The target is Protein ULTRAPETALA 1 (SAND domain) from Arabidopsis thaliana.

Target sequence: EELQEMSGVNVGGDYVEVMCGCTSHRYGDAVARLRVFPTGDLEITCECTPGCDEDKLTPAAFEKHSGRETARKWKNNVWVIIGGEKVPLSKTVLLKYYN

Starting minibinder sequence: QLREVLRLAARARELAAILKDIERKYGIEQAYLFKIILESRERKLLEYMHNPRAIKILRRQAKKIIEMSEEFIAKIRREHQ

Every structure and binding outcome described here is a computational prediction, not a measurement.

## Step 1: Position 34

F34→I greatly weakens predicted affinity for the target. Binder F34, on helix 2, rests against target P38, and with isoleucine the complex has no reliable arrangement. Aromatic faces suit proline rings, and a branched aliphatic side chain is probably a poor substitute.

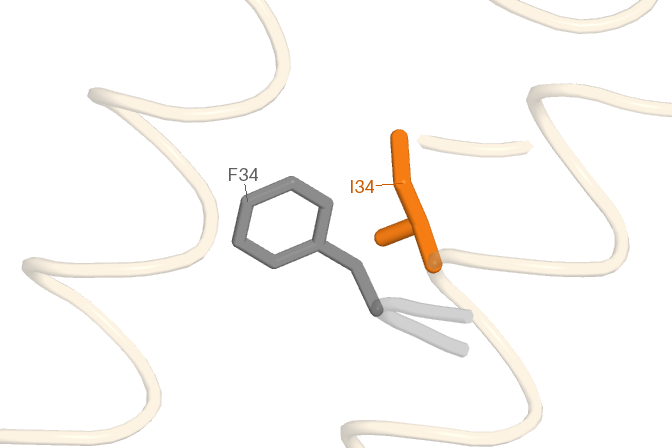
F34→I, with the old binder overlaid on the new pose and no target residue near enough to draw; close-ups show old side chains gray, new ones orange and target residues blue. In every panel, a dashed line is a polar contact in that particular model; a bond that most other predictions lack is treated as absent in the text.

## Step 2: Aromatics along helix 2

Against the running best, still the starting design, Y32→F/L33→Y/I37→F/R41→Y is predicted to bind far more weakly. No clear binding mode remains. Larger rings at binder positions 33 and 37 may crowd target P38, and tyrosine may not replace R41's hydrogen bond to the target V11 backbone.

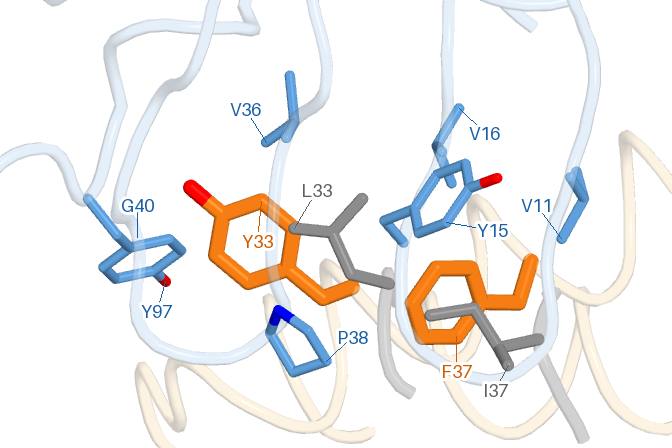
I37→F and L33→Y among target V11, Y15, V16, V36, P38 and Y97.

## Step 3: Positions 37 and 61

With I37→Y/Q61→L, the modelled binder falls far short of the running best. Binder I37 nestles among target V11, D14, Y15 and P38, while Q61, on helix 3, meets target G13. The variant fails to dock convincingly, perhaps because tyrosine is too bulky, though either mutation could contribute.

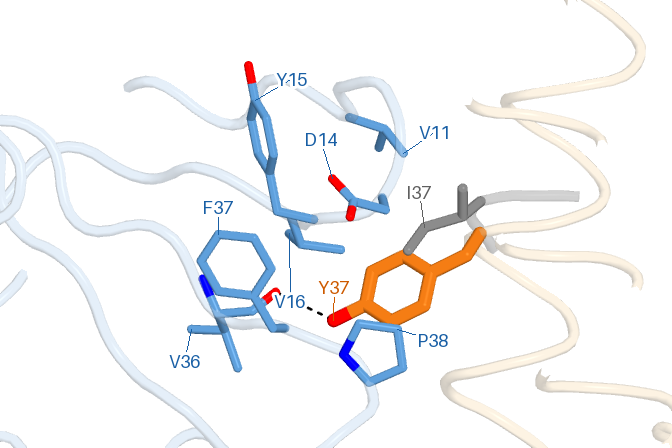
I37→Y with target V11, D14, Y15, V16 and P38.

## Step 4: Position 30

Q30→S brings no real predicted gain or loss and is not kept. Serine gives up glutamine's hydrogen bond to the target P38 backbone and only grazes P38 and Y97. That bond seems dispensable, although a new contact between binder M68 and target D14 may compensate.

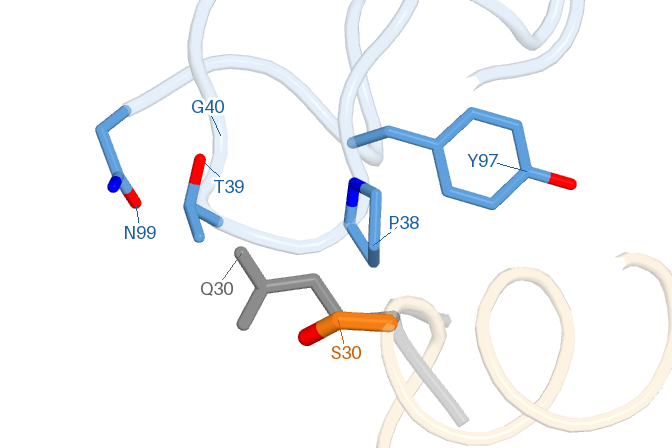
Q30→S near target P38, T39 and Y97.

## Step 5: Positions 30, 32, 33 and 61

Q30→S/Y32→L/L33→W/Q61→H is expected to leave the binder far less able to bind. Its placement becomes uncertain. Serine alone is tolerated, so suspicion falls on the others, perhaps on tryptophan replacing binder L33 between target P38 and Y97.

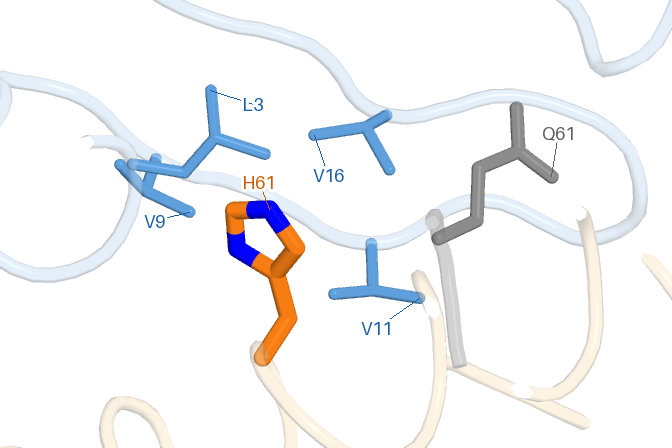
Q61→H, with the old binder overlaid on the new pose, and target L3, V9, V11 and V16.

## Step 6: Position 34 again

After F34→W, predicted binding moves downward. Tryptophan still lies against target P38, but binder R41 loses its hydrogen bond to target V11, Q61 leaves target G13, and Q30 shifts its bond from target P38 to Y97. The larger ring plausibly nudges the binder out of position.

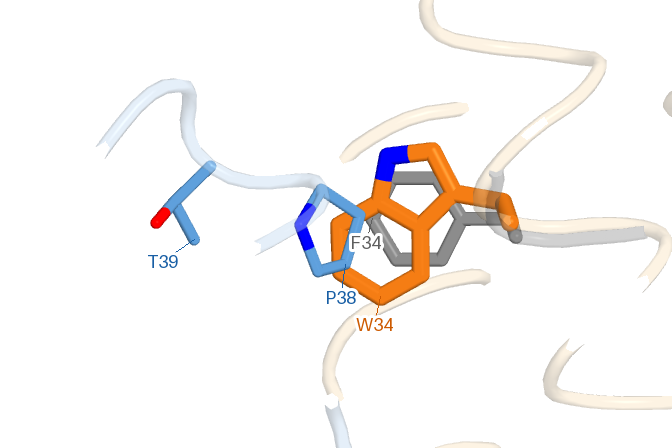
F34→W beside target P38 and T39.

## Step 7: Positions 29 and 32

E29→H/Y32→H improves predicted affinity, and this variant becomes the running best. Binder H29 keeps glutamate's contacts with target K96 and Y97, while position 32 moves from target E1 and L3 to Y97. Binder Q30 loses its bond to target P38. Compact rings may suit the surface around Y97, but this step cannot apportion the credit.

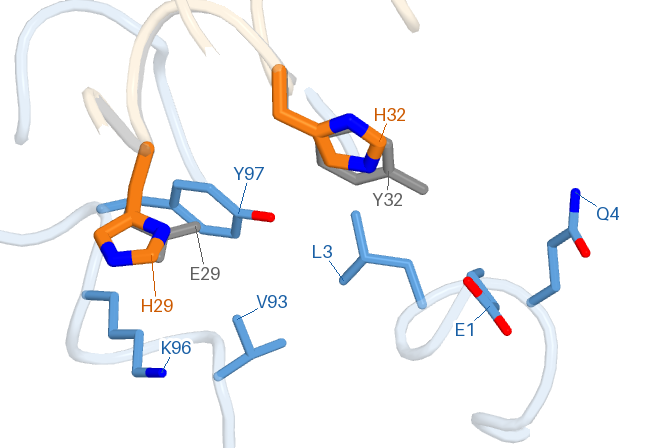
E29→H/Y32→H with target E1, L3, K96 and Y97.

## Step 8: Positions 30 and 64

Compared with the new running best, Q30→R/K64→H is predicted to bind much more weakly. Beforehand, binder Q30 hydrogen-bonds to the target Y97 backbone and K64 forms a salt bridge with target D14. The variant has no dependable pose, so the cause stays open.

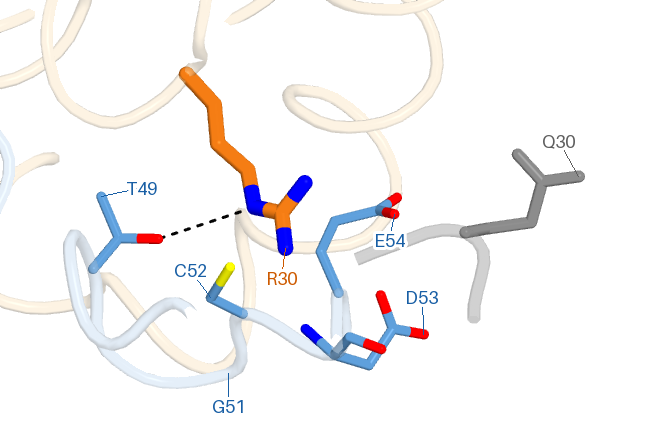
Q30→R, with the old binder overlaid on the new pose, and target T49, G51, C52, D53 and E54.

## Step 9: Positions 19 and 30

With L19→M/Q30→R, the binder badly underperforms the running best in the prediction. Binder L19, on helix 1, has no lasting contact with the target. Again no settled complex emerges, and arginine is the mutation shared with step 8.

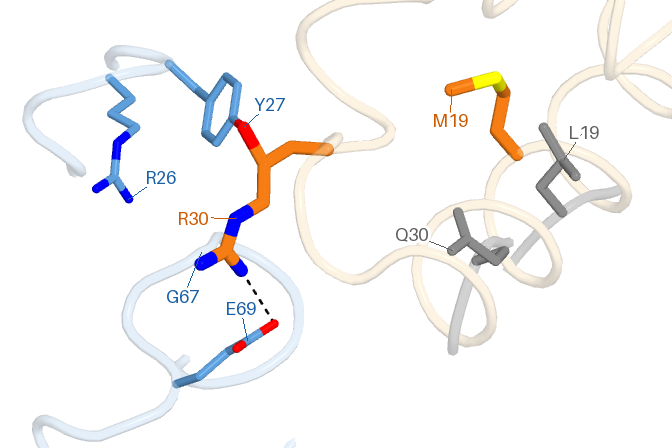
L19→M/Q30→R, with the old binder overlaid on the new pose, and target R26, Y27, G67 and E69.

## Step 10: Positions 19, 30, 57 and 64

L19→M/Q30→R/I57→E/K64→N is a keeper, predicted to bind better, and all four mutations carry forward. Binder R30 hydrogen-bonds to the backbone of target P38 and T39 and lies along T39 and Y97. Binder M19 and E57 make no steady contact, and N64 only brushes target D14, giving up the salt bridge. The difference from step 9 is I57→E/K64→N, so one or both rescue that variant, though the contacts do not show how.

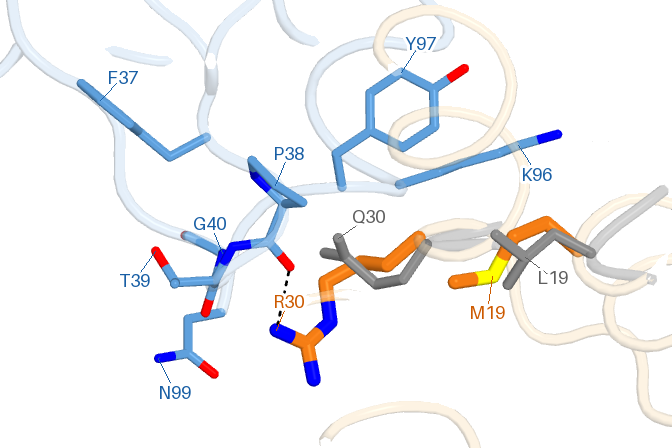
Q30→R and L19→M, with target P38, T39, G40 and Y97.

## Step 11: Position 30 revisited

R30→Q is expected to leave the binder about as able to bind, and R30 stays. Glutamine bonds to the backbone of target Y97 instead of P38 and T39. Arginine's extra contacts therefore seem not to explain the gain in step 10.

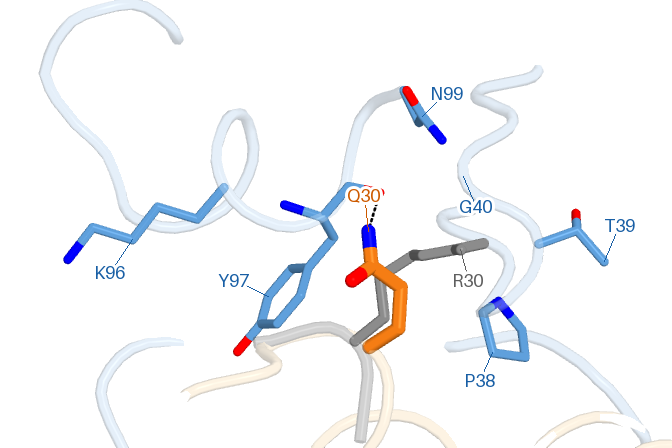
R30→Q near target P38, T39 and Y97.

## Step 12: Position 29

After H29→Y, computed binding falls relative to the running best. Tyrosine keeps the contacts with target K96 and Y97 and even reaches V93, so the contacts do not account for the loss.

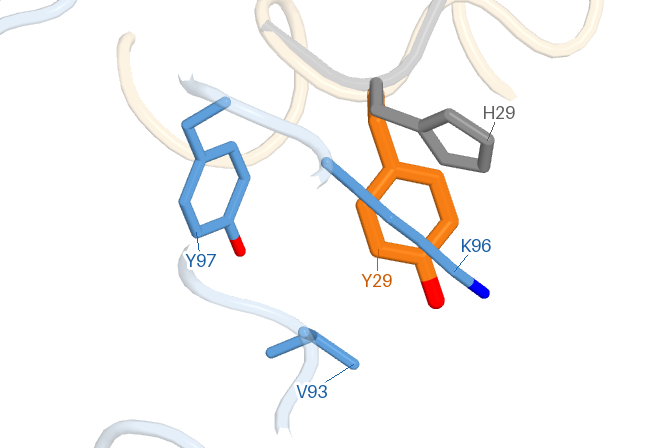
H29→Y with target V93, K96 and Y97.

## Step 13: Position 32

H32→Y leaves predicted affinity about as it is, and H32 stays. In this background histidine hydrogen-bonds to target E1 and touches Y97, whereas tyrosine touches target E1 and bonds to Q4. The tie hints that H29 matters more in step 7, although the background has since changed.

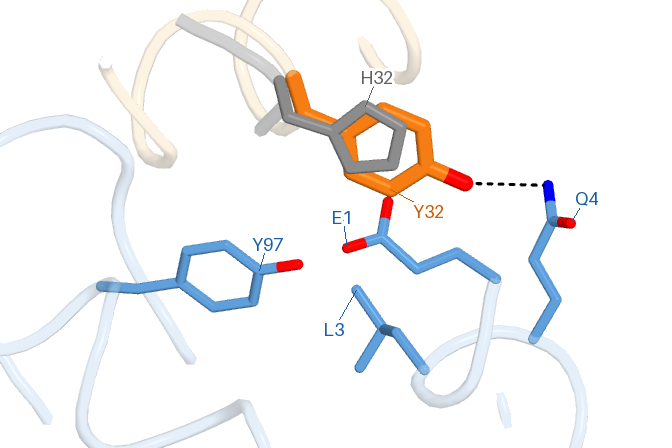
H32→Y with target E1, L3, Q4 and Y97.

## Step 14: Position 65

Set against the running best, I65→S is predicted to bind far more weakly. Binder I65, on helix 3, leans on target D14, and with serine the docking becomes unreliable. A small polar residue of lower helix propensity may undermine both that contact and the binder's own packing.

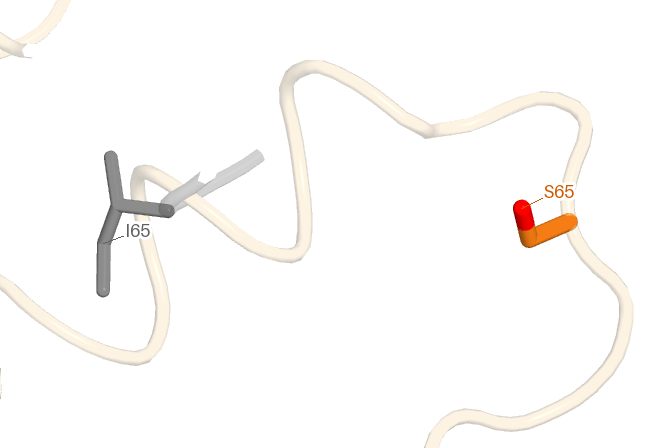
I65→S, with the old binder overlaid on the new pose and no target residue near enough to draw.

## Step 15: Position 33

With L33→I, the modelled binder slightly outperforms the running best and replaces it. Isoleucine keeps target V36, P38 and Y97 but lets go of V16 and F37. Binder I36 picks up target V16, while I65 eases off target D14. The branched shape may let this hydrophobic patch settle a little better.

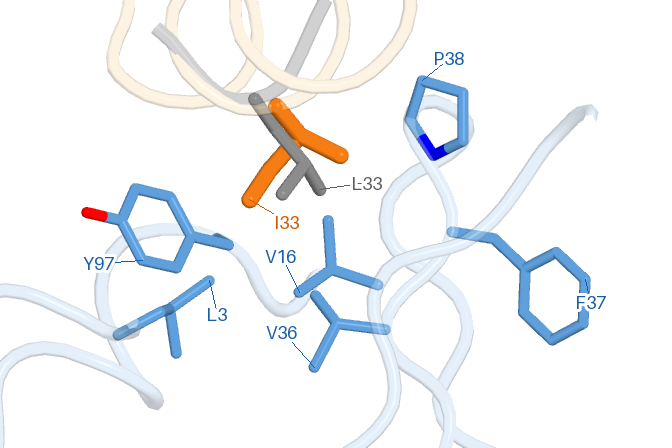
L33→I among target V16, V36, F37, P38 and Y97.

## Step 16: Positions 41 and 65

R41→Q/I65→Q is one to drop, with far worse predicted binding. Binder Q41 bonds to the backbone of target G13 rather than V11, which binder K44 takes over. Binder R30 loses its bond to target T39, and Q61 leaves target G13. Position 65 only skims the target before and after, so any cost there may lie within the binder.

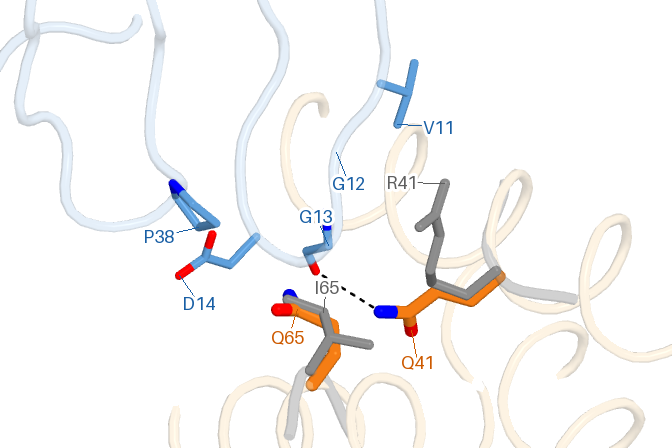
R41→Q/I65→Q with target V11, G13, D14 and P38.

## Step 17: Positions 30, 34, 37 and 41

R30→Q/F34→W/I37→M/R41→L is expected to leave the binder much less able to bind. Binder Q30 and W34 both touch target P38, and M37 trades target Y15 for V11. Leucine cannot donate arginine's hydrogen bond, and binder position 41 loses hold of the target. That loss may add to the cost of tryptophan seen in step 6.

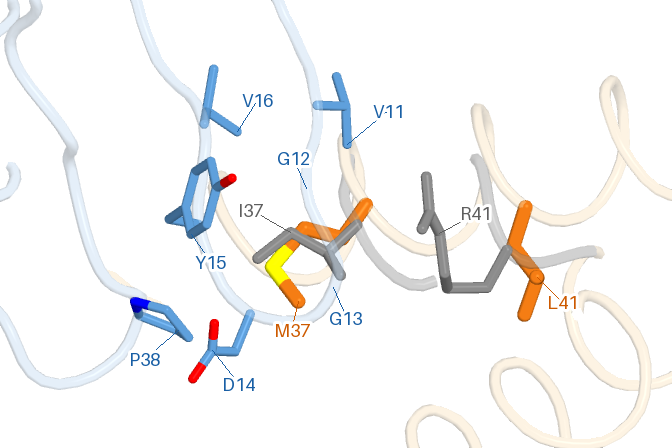
I37→M and R41→L with target V11, G13, D14, Y15 and P38.

## Step 18: Position 61

After Q61→L, predicted binding moves downward. Leucine still meets target G13, but binder R41 loses both its bond to target V11 and its contact with G13. Glutamine may help hold the arginine against this loop.

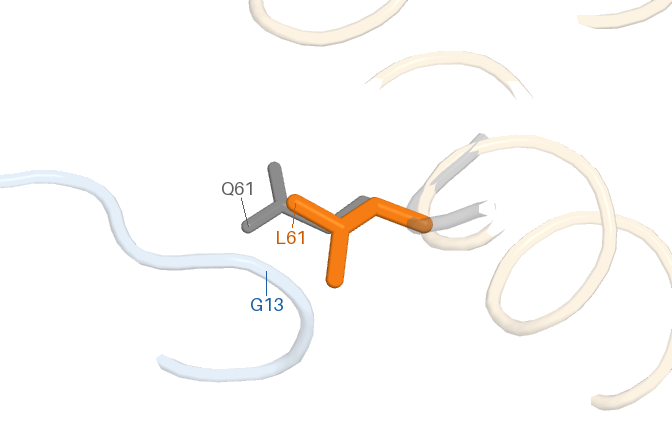
Q61→L beside target G13.

## The overall best and what the target wants

The best design is the step 15 variant, which carries L19→M/E29→H/Q30→R/Y32→H/L33→I/I57→E/K64→N. It is predicted to bind far better than the start, with a well-defined interface.

Final sequence: QLREVLRLAARARELAAIMKDIERKYGIHRAHIFKIILESRERKLLEYMHNPRAIKELRRQAKNIIEMSEEFIAKIRREHQ

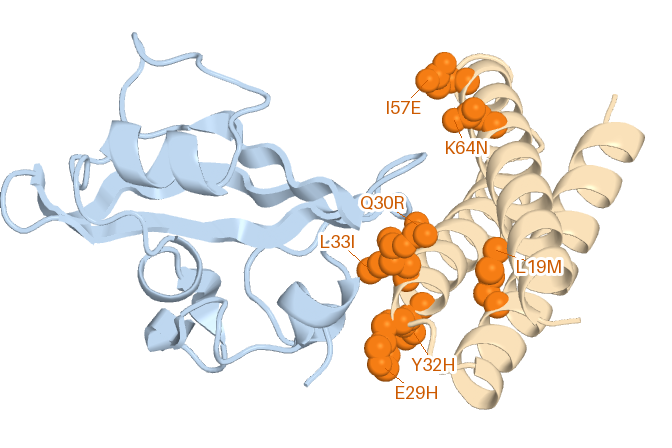
The final complex, with the target pale blue, the binder pale orange and side chains that differ from the start as orange spheres.

The predictions favor a binder whose helix 2 fits closely around target P38, with phenylalanine at 34 and medium-sized aliphatic residues at 33 and 37, isoleucine being the best tried. Binder I36 and S40, never varied, extend this surface to target V11.

Toward target K96 and Y97, they favor histidine over tyrosine at binder position 29. Its neighbors are more forgiving: 30 accepts glutamine or, in a suitable background, arginine, and 32 accepts histidine or tyrosine.

At the target loop from V11 to D14, they favor binder R41 bonding to the backbone, with polar Q61 and hydrophobic I65 alongside. A salt bridge to target D14 appears optional.

The predictions argue against changing F34, putting leucine at 61 or making 65 polar. Aromatics at 33 or 37 and replacements for R41 also look risky, though they appear only in combination with other mutations.